The target was a bacterial DUF3253 domain-containing protein, possibly a single domain of it. Its site was a mostly helical surface, with nonpolar side chains interspersed among polar ones.

Target sequence: MKPAESTIRATIASLLKERGLGKTICPSEVARAIAGDTRRDWEPWMQQVRDTAAAMADEGSLQVTQRGHAVNAATAKGPIRLRLR

Starting nanobody (VHH): QVQLQESGGGSVQAGGSLRLSCVASGSISGINSMDWYRQAPGKQRELVAGILRRGVTLYGDFVKGRFTISRDNAKNTVYLQMDSLKPEDTAVYYCAAIRFVTPTSEIEYWGHGTQVTVSS

Computed backbone of the complex, before any changes:
Amino acid sequence: MKPAESTIRATIASLLKERGLGKTICPSEVARAIAGDTRRDWEPWMQQVRDTAAAMADEGSLQVTQRGHAVNAATAKGPIRLRLR
Amino acid sequence: QVQLQESGGGSVQAGGSLRLSCVASGSISGINSMDWYRQAPGKQRELVAGILRRGVTLYGDFVKGRFTISRDNAKNTVYLQMDSLKPEDTAVYYCAAIRFVTPTSEIEYWGHGTQVTVSS
């Protein structure tokens, strides 16, 4: 597993555990945790965060929704929410 | 350009505790993550714990609350408090620093490792 993917997976798990059961985060929270708060620094991370979230959903560890409906994080357009399953 | 020096390894009985330290020096301003990895004989190197620049902590699944990573930014030092140690925790523990140049390109800096041995 690539270091970036491993870091993203662990970051998603850590942020959601801290947030509490039933709560959600968005991909940009993950990107900012890794790369910092400057948009130029975190924005390039967004697609890899979405791709990783999609892989976690396929494995059954994560739920990805948009407007309350399950979506594919890698391809969905617009804001999405991540939740531990 | 980044040097990492681990300390605090040793031998303990099962149920015991150890505290590992990793001091970073050199060009450390670009580091995104400071991590502990371990490698037991015949096994692949695996993530134990990490701490991101913003302070988010990461743990490998096997840790199950037994280890705690922390950081002292004034000393450029990262600590791993290891409690409730088991013989299966026996490994060489490595400090690592990761600088992400891009999401697909990184520079990794590694310490020399410190041995942890847990007897039954």

All structures and outcomes here were computed, and none was measured. Numbering runs sequentially along each chain, not by an antibody scheme, and every edit was in the binder.

At the start, the binder's CDR2 lay against target A10, T11, S14, L15, A33 and I34. CDR3 covered a patch around target P3 and W45, while N32 in CDR1 hydrogen-bonded to the backbone of target I34. Each candidate was made from, and compared with, the best design so far, called the parent.

## Candidate 1

The F100Q substitution was predicted to be roughly neutral for affinity. The CDR3 phenylalanine had rested on target P3, A4, T7, I34 and W45, whereas glutamine only grazed target A35 and D41. The binder shifted, losing its N32 hydrogen bond and the contact between its E106 and target P3. These losses do not explain the neutral result. The parent stayed.

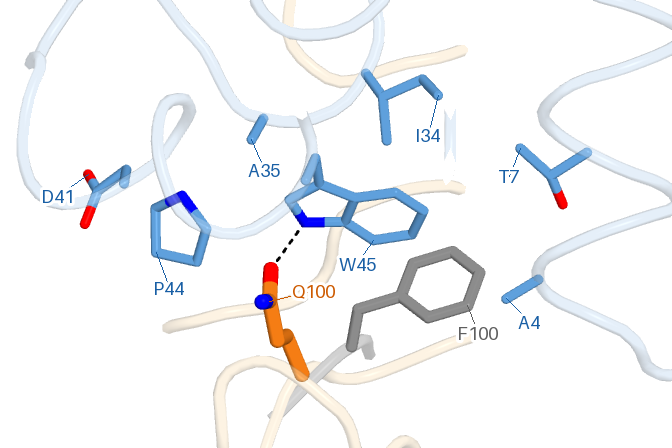
F100Q near target T7, I34 and W45, with the old side chain gray, the new one orange and target residues blue. Dashes in these pictures mark polar contacts in a single prediction; only those that persist from model to model count as bonds in the text.

## Candidate 2

N32W+L52F+R54K+P103N was modelled as strongly unfavorable. In the parent, the first three positions had met target A33 or I34, and binder P103 had sat against target P44 and W45. The variant could not be placed reliably, so no single edit could be blamed.

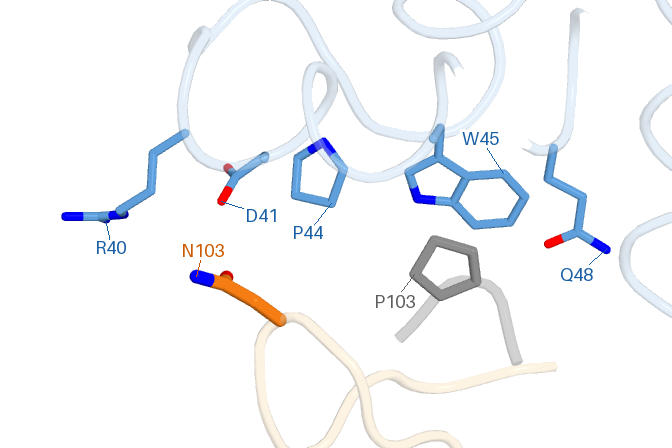
P103N, overlaid on the parent's pose, near target P44, W45 and Q48.

## Candidate 3

In the F100L+P103L variant, predicted recognition of the target was far poorer. Both CDR3 rings had touched target W45, and with leucines no dependable pose emerged. Nonpolar character alone was apparently not enough.

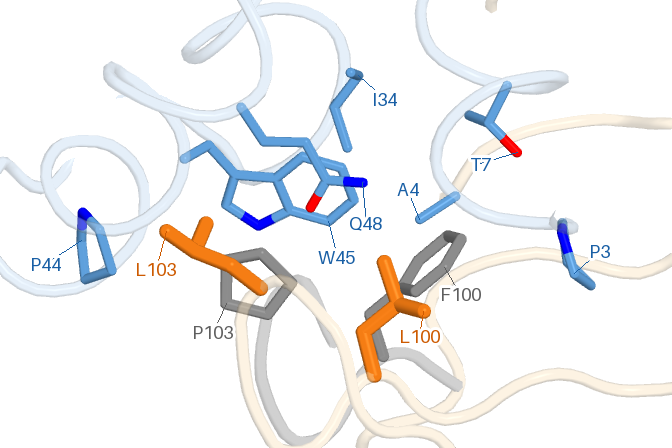
F100L+P103L near target P3, T7, P44 and W45.

## Candidate 4

The N32S+L52V+T57E+P103I edits sharply reduced predicted affinity. They altered residues in all three CDRs that had contacted target S14, A33, I34, P44 and W45. Without a credible complex, the cause remained open.

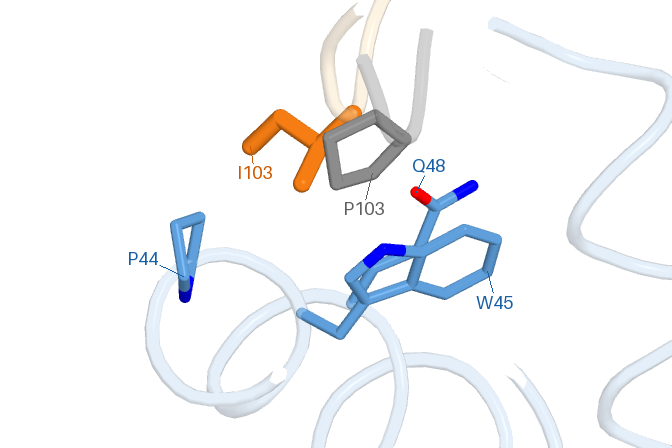
P103I near target P44, W45 and Q48.

## Candidate 5

For L52A+F100H, the computed effect was very unfavorable. Both original side chains had leaned on target I34, and the variant found no settled orientation. Shortening the leucine while making the ring more polar may have removed too much hydrophobic surface.

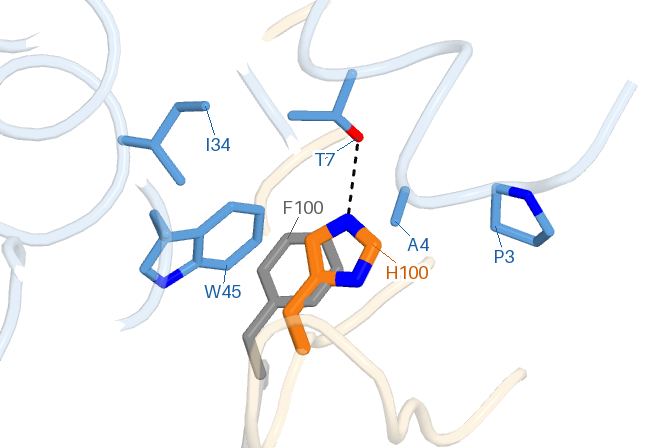
F100H near target P3, T7, I34 and W45.

## Candidate 6

With N32Y, modelled recognition was much poorer. The small CDR1 amide had hydrogen-bonded to the backbone of target I34, and tyrosine left the pose uncertain. A bulky ring probably fitted badly so near the target's main chain.

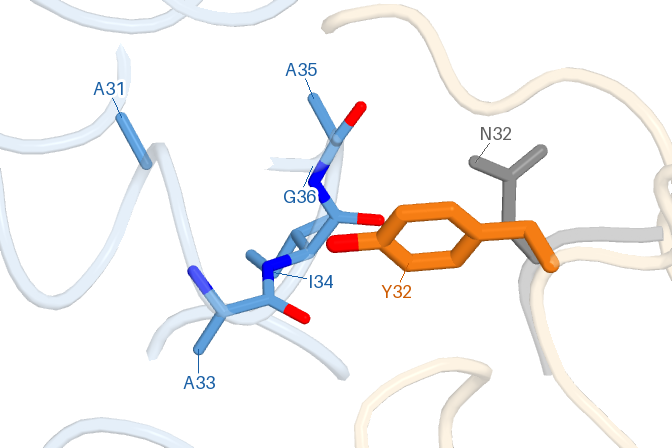
N32Y, overlaid on the parent's pose, near target A33, I34 and A35.

## Candidate 7

The L58K substitution enhanced predicted affinity. This CDR2 leucine had covered target A10 and T11; lysine kept A10 and reached target T7, hydrogen-bonding to it. Its aliphatic stem and polar tip plausibly suited that mixed surface, though other contacts moved too. Binder V56 gained target T11 and binder I98 gained target P3, while binder T57 lost its backbone bond to target S14. This became the parent.

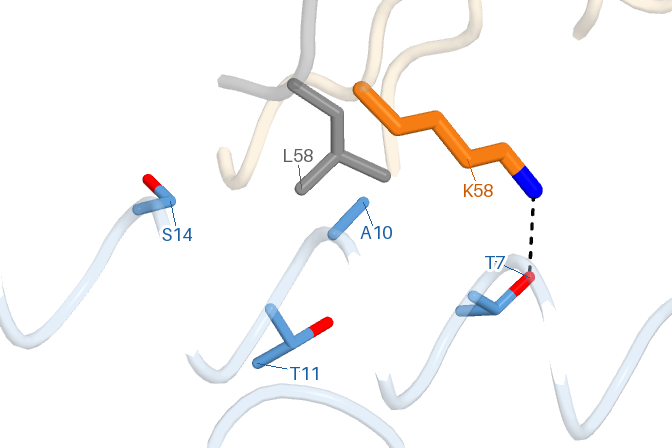
L58K near target T7, A10 and T11.

## Candidate 8

N32V+R54E+T57D+T104S was predicted to be highly unfavorable. In the parent, binder R54 had bonded to the backbone of target R32 and formed a salt bridge with target D37, while binder T57 and T104 were peripheral. Glutamate might repel that aspartate, and valine cannot replace the asparagine's side-chain hydrogen bonding, but there was no reliable pose to check either idea.

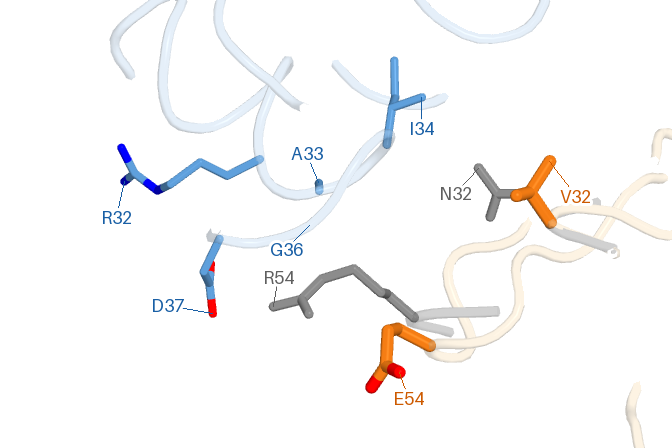
R54E+N32V, overlaid on the parent's pose, near target R32, I34 and D37.

## Candidate 9

In the R54H+F100Q variant, computed recognition was far poorer. Histidine merely brushed target A33, giving up the salt bridge, and glutamine made no lasting contact. Binder N32 and L52 also let go of target I34. F100Q alone had been tolerated, but in a different parent, so the loss could not be assigned to R54H.

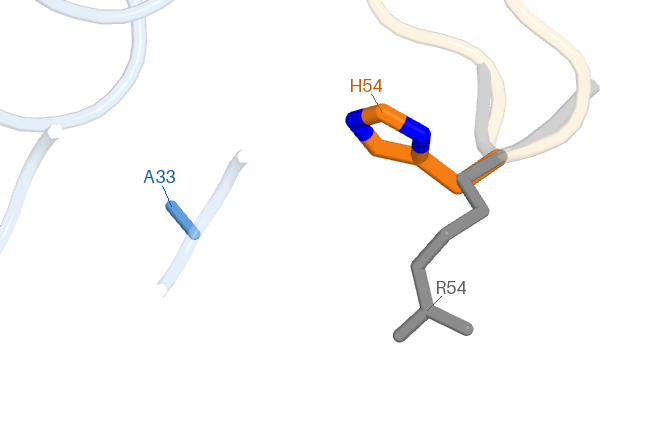
R54H near target A33, with the parent overlaid on the new pose.

## Candidate 10

The L52F+V56N edits greatly reduced expected affinity. Phenylalanine kept target T7 and I34 and added A33, while asparagine traded target T11 for A33. Despite some gains elsewhere, the binder lost its N32 hydrogen bond and its I98 contact. Crowding around target A33 may have unseated the neighboring loops.

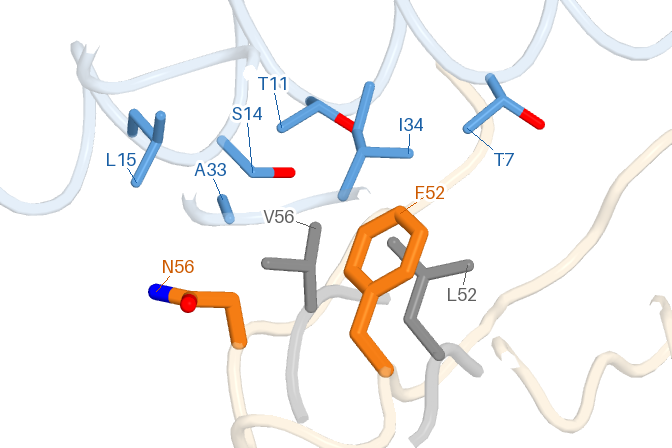
L52F+V56N near target T7, T11, A33 and I34.

## Candidate 11

The prediction for K58R+F100V+P103V+T104S was strongly unfavorable. The edits replaced the lysine bonded to target T7 and both rings on target W45. No convincing pose remained; perhaps the valines could not reproduce the shape of CDR3.

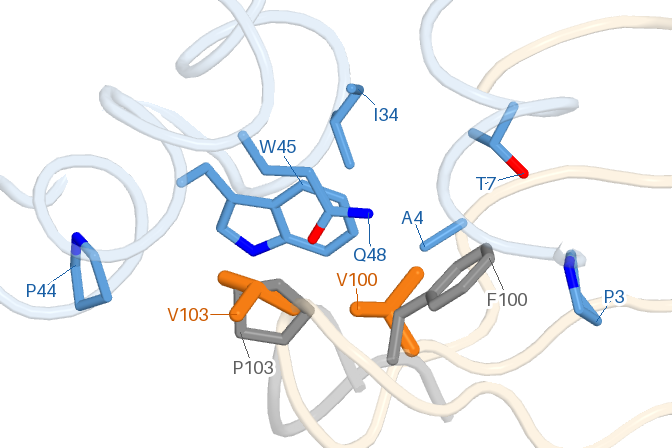
P103V+F100V near target P3, T7, W45 and Q48.

## Candidate 12

In the V56W+T104Y variant, predicted recognition was far better. Where valine had met only target T11, tryptophan spread across target T11, S14, L15, E18 and A33 and hydrogen-bonded to E18. An indole offers a broad nonpolar face and an NH donor, which probably suited this patch. In CDR3, tyrosine settled against target Q48, which threonine had hardly reached.

Binder K58 also gained a bond to target S6, while binder N32 lost its bond to target I34. Neither edit was tried alone, and both were carried forward.

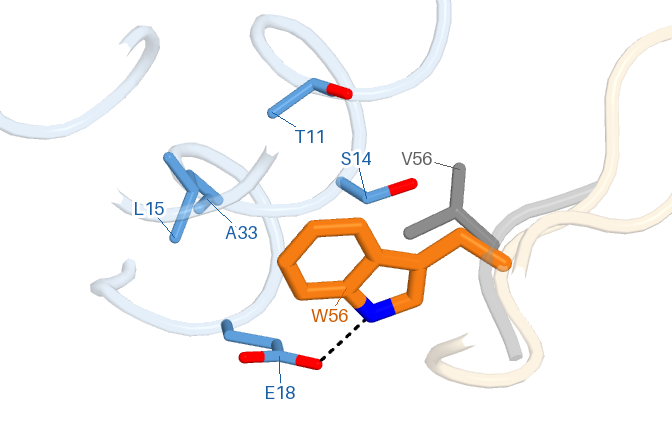
V56W near target L15, E18 and A33, with the parent overlaid on the new pose.

## Candidate 13

The R54T+Y59F edits reduced modelled affinity. Threonine bonded to the backbone of target A33, which arginine had only skimmed in this parent. Phenylalanine grazed target A10, where tyrosine had made no stable contact. However, binder W56 lost target T11 and S14, and binder L52 lost target T7, possibly outweighing the gains.

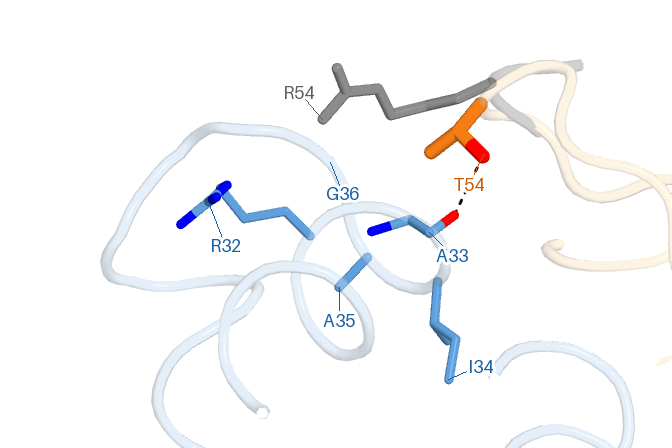
R54T near target R32, A33 and I34, with the parent overlaid on the new pose.

## Candidate 14

R54L+T57V+F100Q+Y104V was computed to be very unfavorable. The two CDR2 residues had been marginal, but the CDR3 aromatics had covered target P3, A4, T7, W45 and Q48. Their removal seemed the likelier cause, although the variant could not be positioned with confidence.

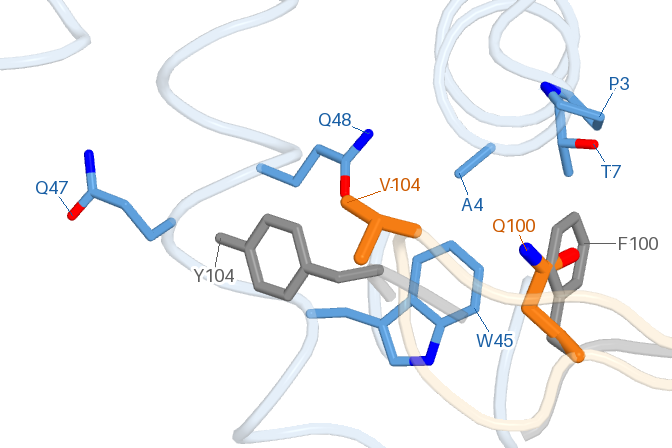
F100Q+Y104V near target P3, W45 and Q48.

## Candidate 15

With W56V+P103V+Y104I+E106Q, predicted recognition was much poorer. The edits removed the indole from target L15 and E18 and changed three CDR3 residues facing target P3, P44, W45 and Q48. Disturbing both loops together may explain why no clear pose emerged.

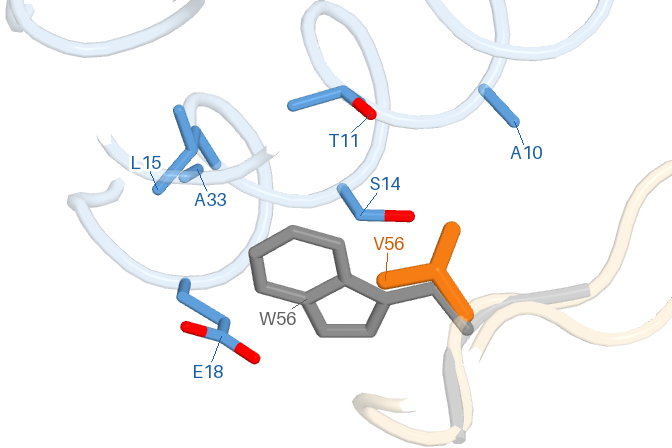
W56V, overlaid on the parent's pose, near target L15, E18 and A33.

## Candidate 16

The R54K+K58F+I98T+P103L edits sharply lowered predicted affinity. Phenylalanine could not supply the lysine's hydrogen bonds to target S6 and T7, threonine offered target P3 less nonpolar surface, and the proline on target W45 was gone. The model was too uncertain to separate these effects.

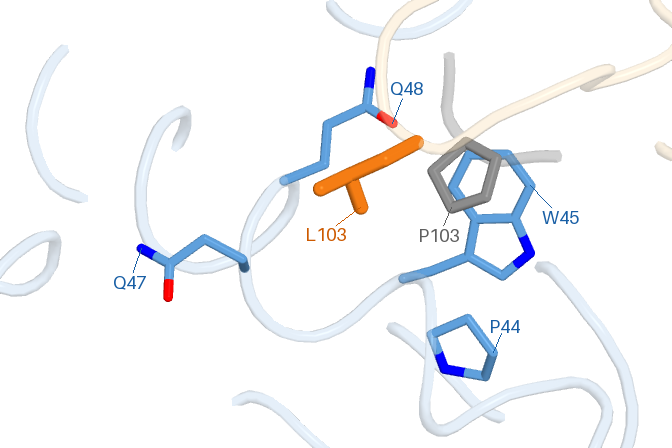
P103L near target P44, W45 and Q48.

## Candidate 17

P103W+Y104L was modelled as strongly unfavorable. Tryptophan retained the proline's contacts with target P44 and W45 but not Q48, and leucine made no persistent contact. Both positions had thus released target Q48, suggesting that this edge of the site mattered.

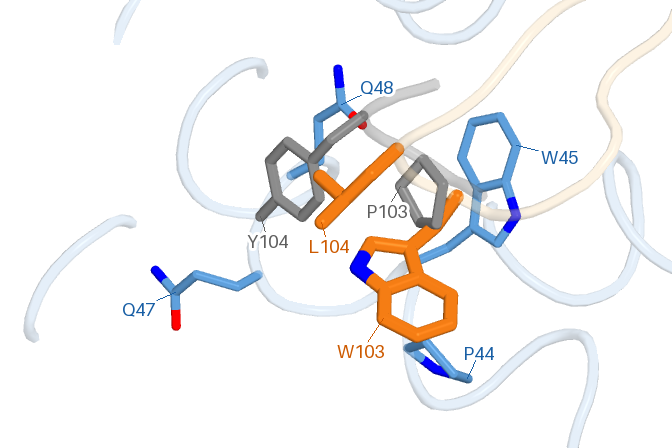
P103W+Y104L near target P44, W45 and Q48.

## Candidate 18

In the N32D+R54T+K58L+Y59F variant, predicted recognition was better. Leucine exchanged the lysine's hydrogen bonds for packing against target T7, A10 and T11. Threonine again bonded to the backbone of target A33, and phenylalanine grazed target A10. Aspartate made no regular contact, where asparagine had brushed target I34.

Because R54T+Y59F had fared worse in the same parent, adding N32D+K58L made the difference, though neither edit was isolated. Leucine may have fitted the rearranged CDR2 better than lysine. All four edits were kept.

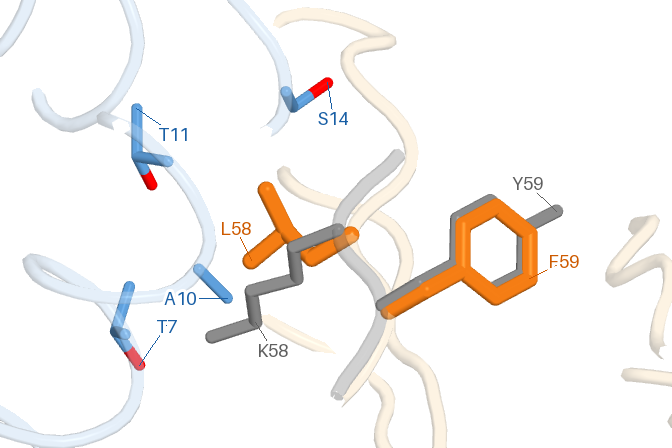
K58L+Y59F near target T7, A10 and T11, with the parent overlaid on the new pose.

## The best design and what the target wants

Candidate 18 was the best overall, with this sequence: QVQLQESGGGSVQAGGSLRLSCVASGSISGIDSMDWYRQAPGKQRELVAGILRTGWTLFGDFVKGRFTISRDNAKNTVYLQMDSLKPEDTAVYYCAAIRFVTPYSEIEYWGHGTQVTVSS

It differed from the start by N32D+R54T+V56W+Y59F+T104Y, position 58 having returned to leucine. It was predicted to be far better than the start, and its interface was modelled with confidence.

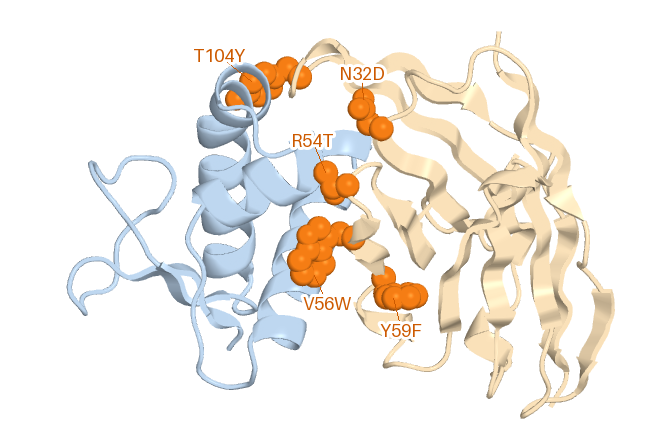
The final complex, with the target pale blue, the binder pale orange and side chains that differ from the start as orange spheres.

The predictions favored an interface carried by CDR2 and CDR3. In CDR2, that meant a broad aromatic at 56 against target L15, E18 and A33, leucine at 52 on target I34, and the backbone of 57 bonded to target S14. Positions 54 and 58 of the binder depended on context: lysine was preferred at 58 initially, but the best combination had leucine there and threonine at 54.

In CDR3, they favored phenylalanine at 100 between target P3 and W45, proline at 103 on target P44 and W45, and tyrosine at 104 on target Q48. Binder I98, E106 and E108 added contacts with target P3.

The clearest thing to avoid was a bulky aromatic at binder position 32. Every candidate that replaced binder L52 or P103 also fared far worse, though always alongside other edits, so the predictions favored keeping both, and keeping the aromatics that covered the site.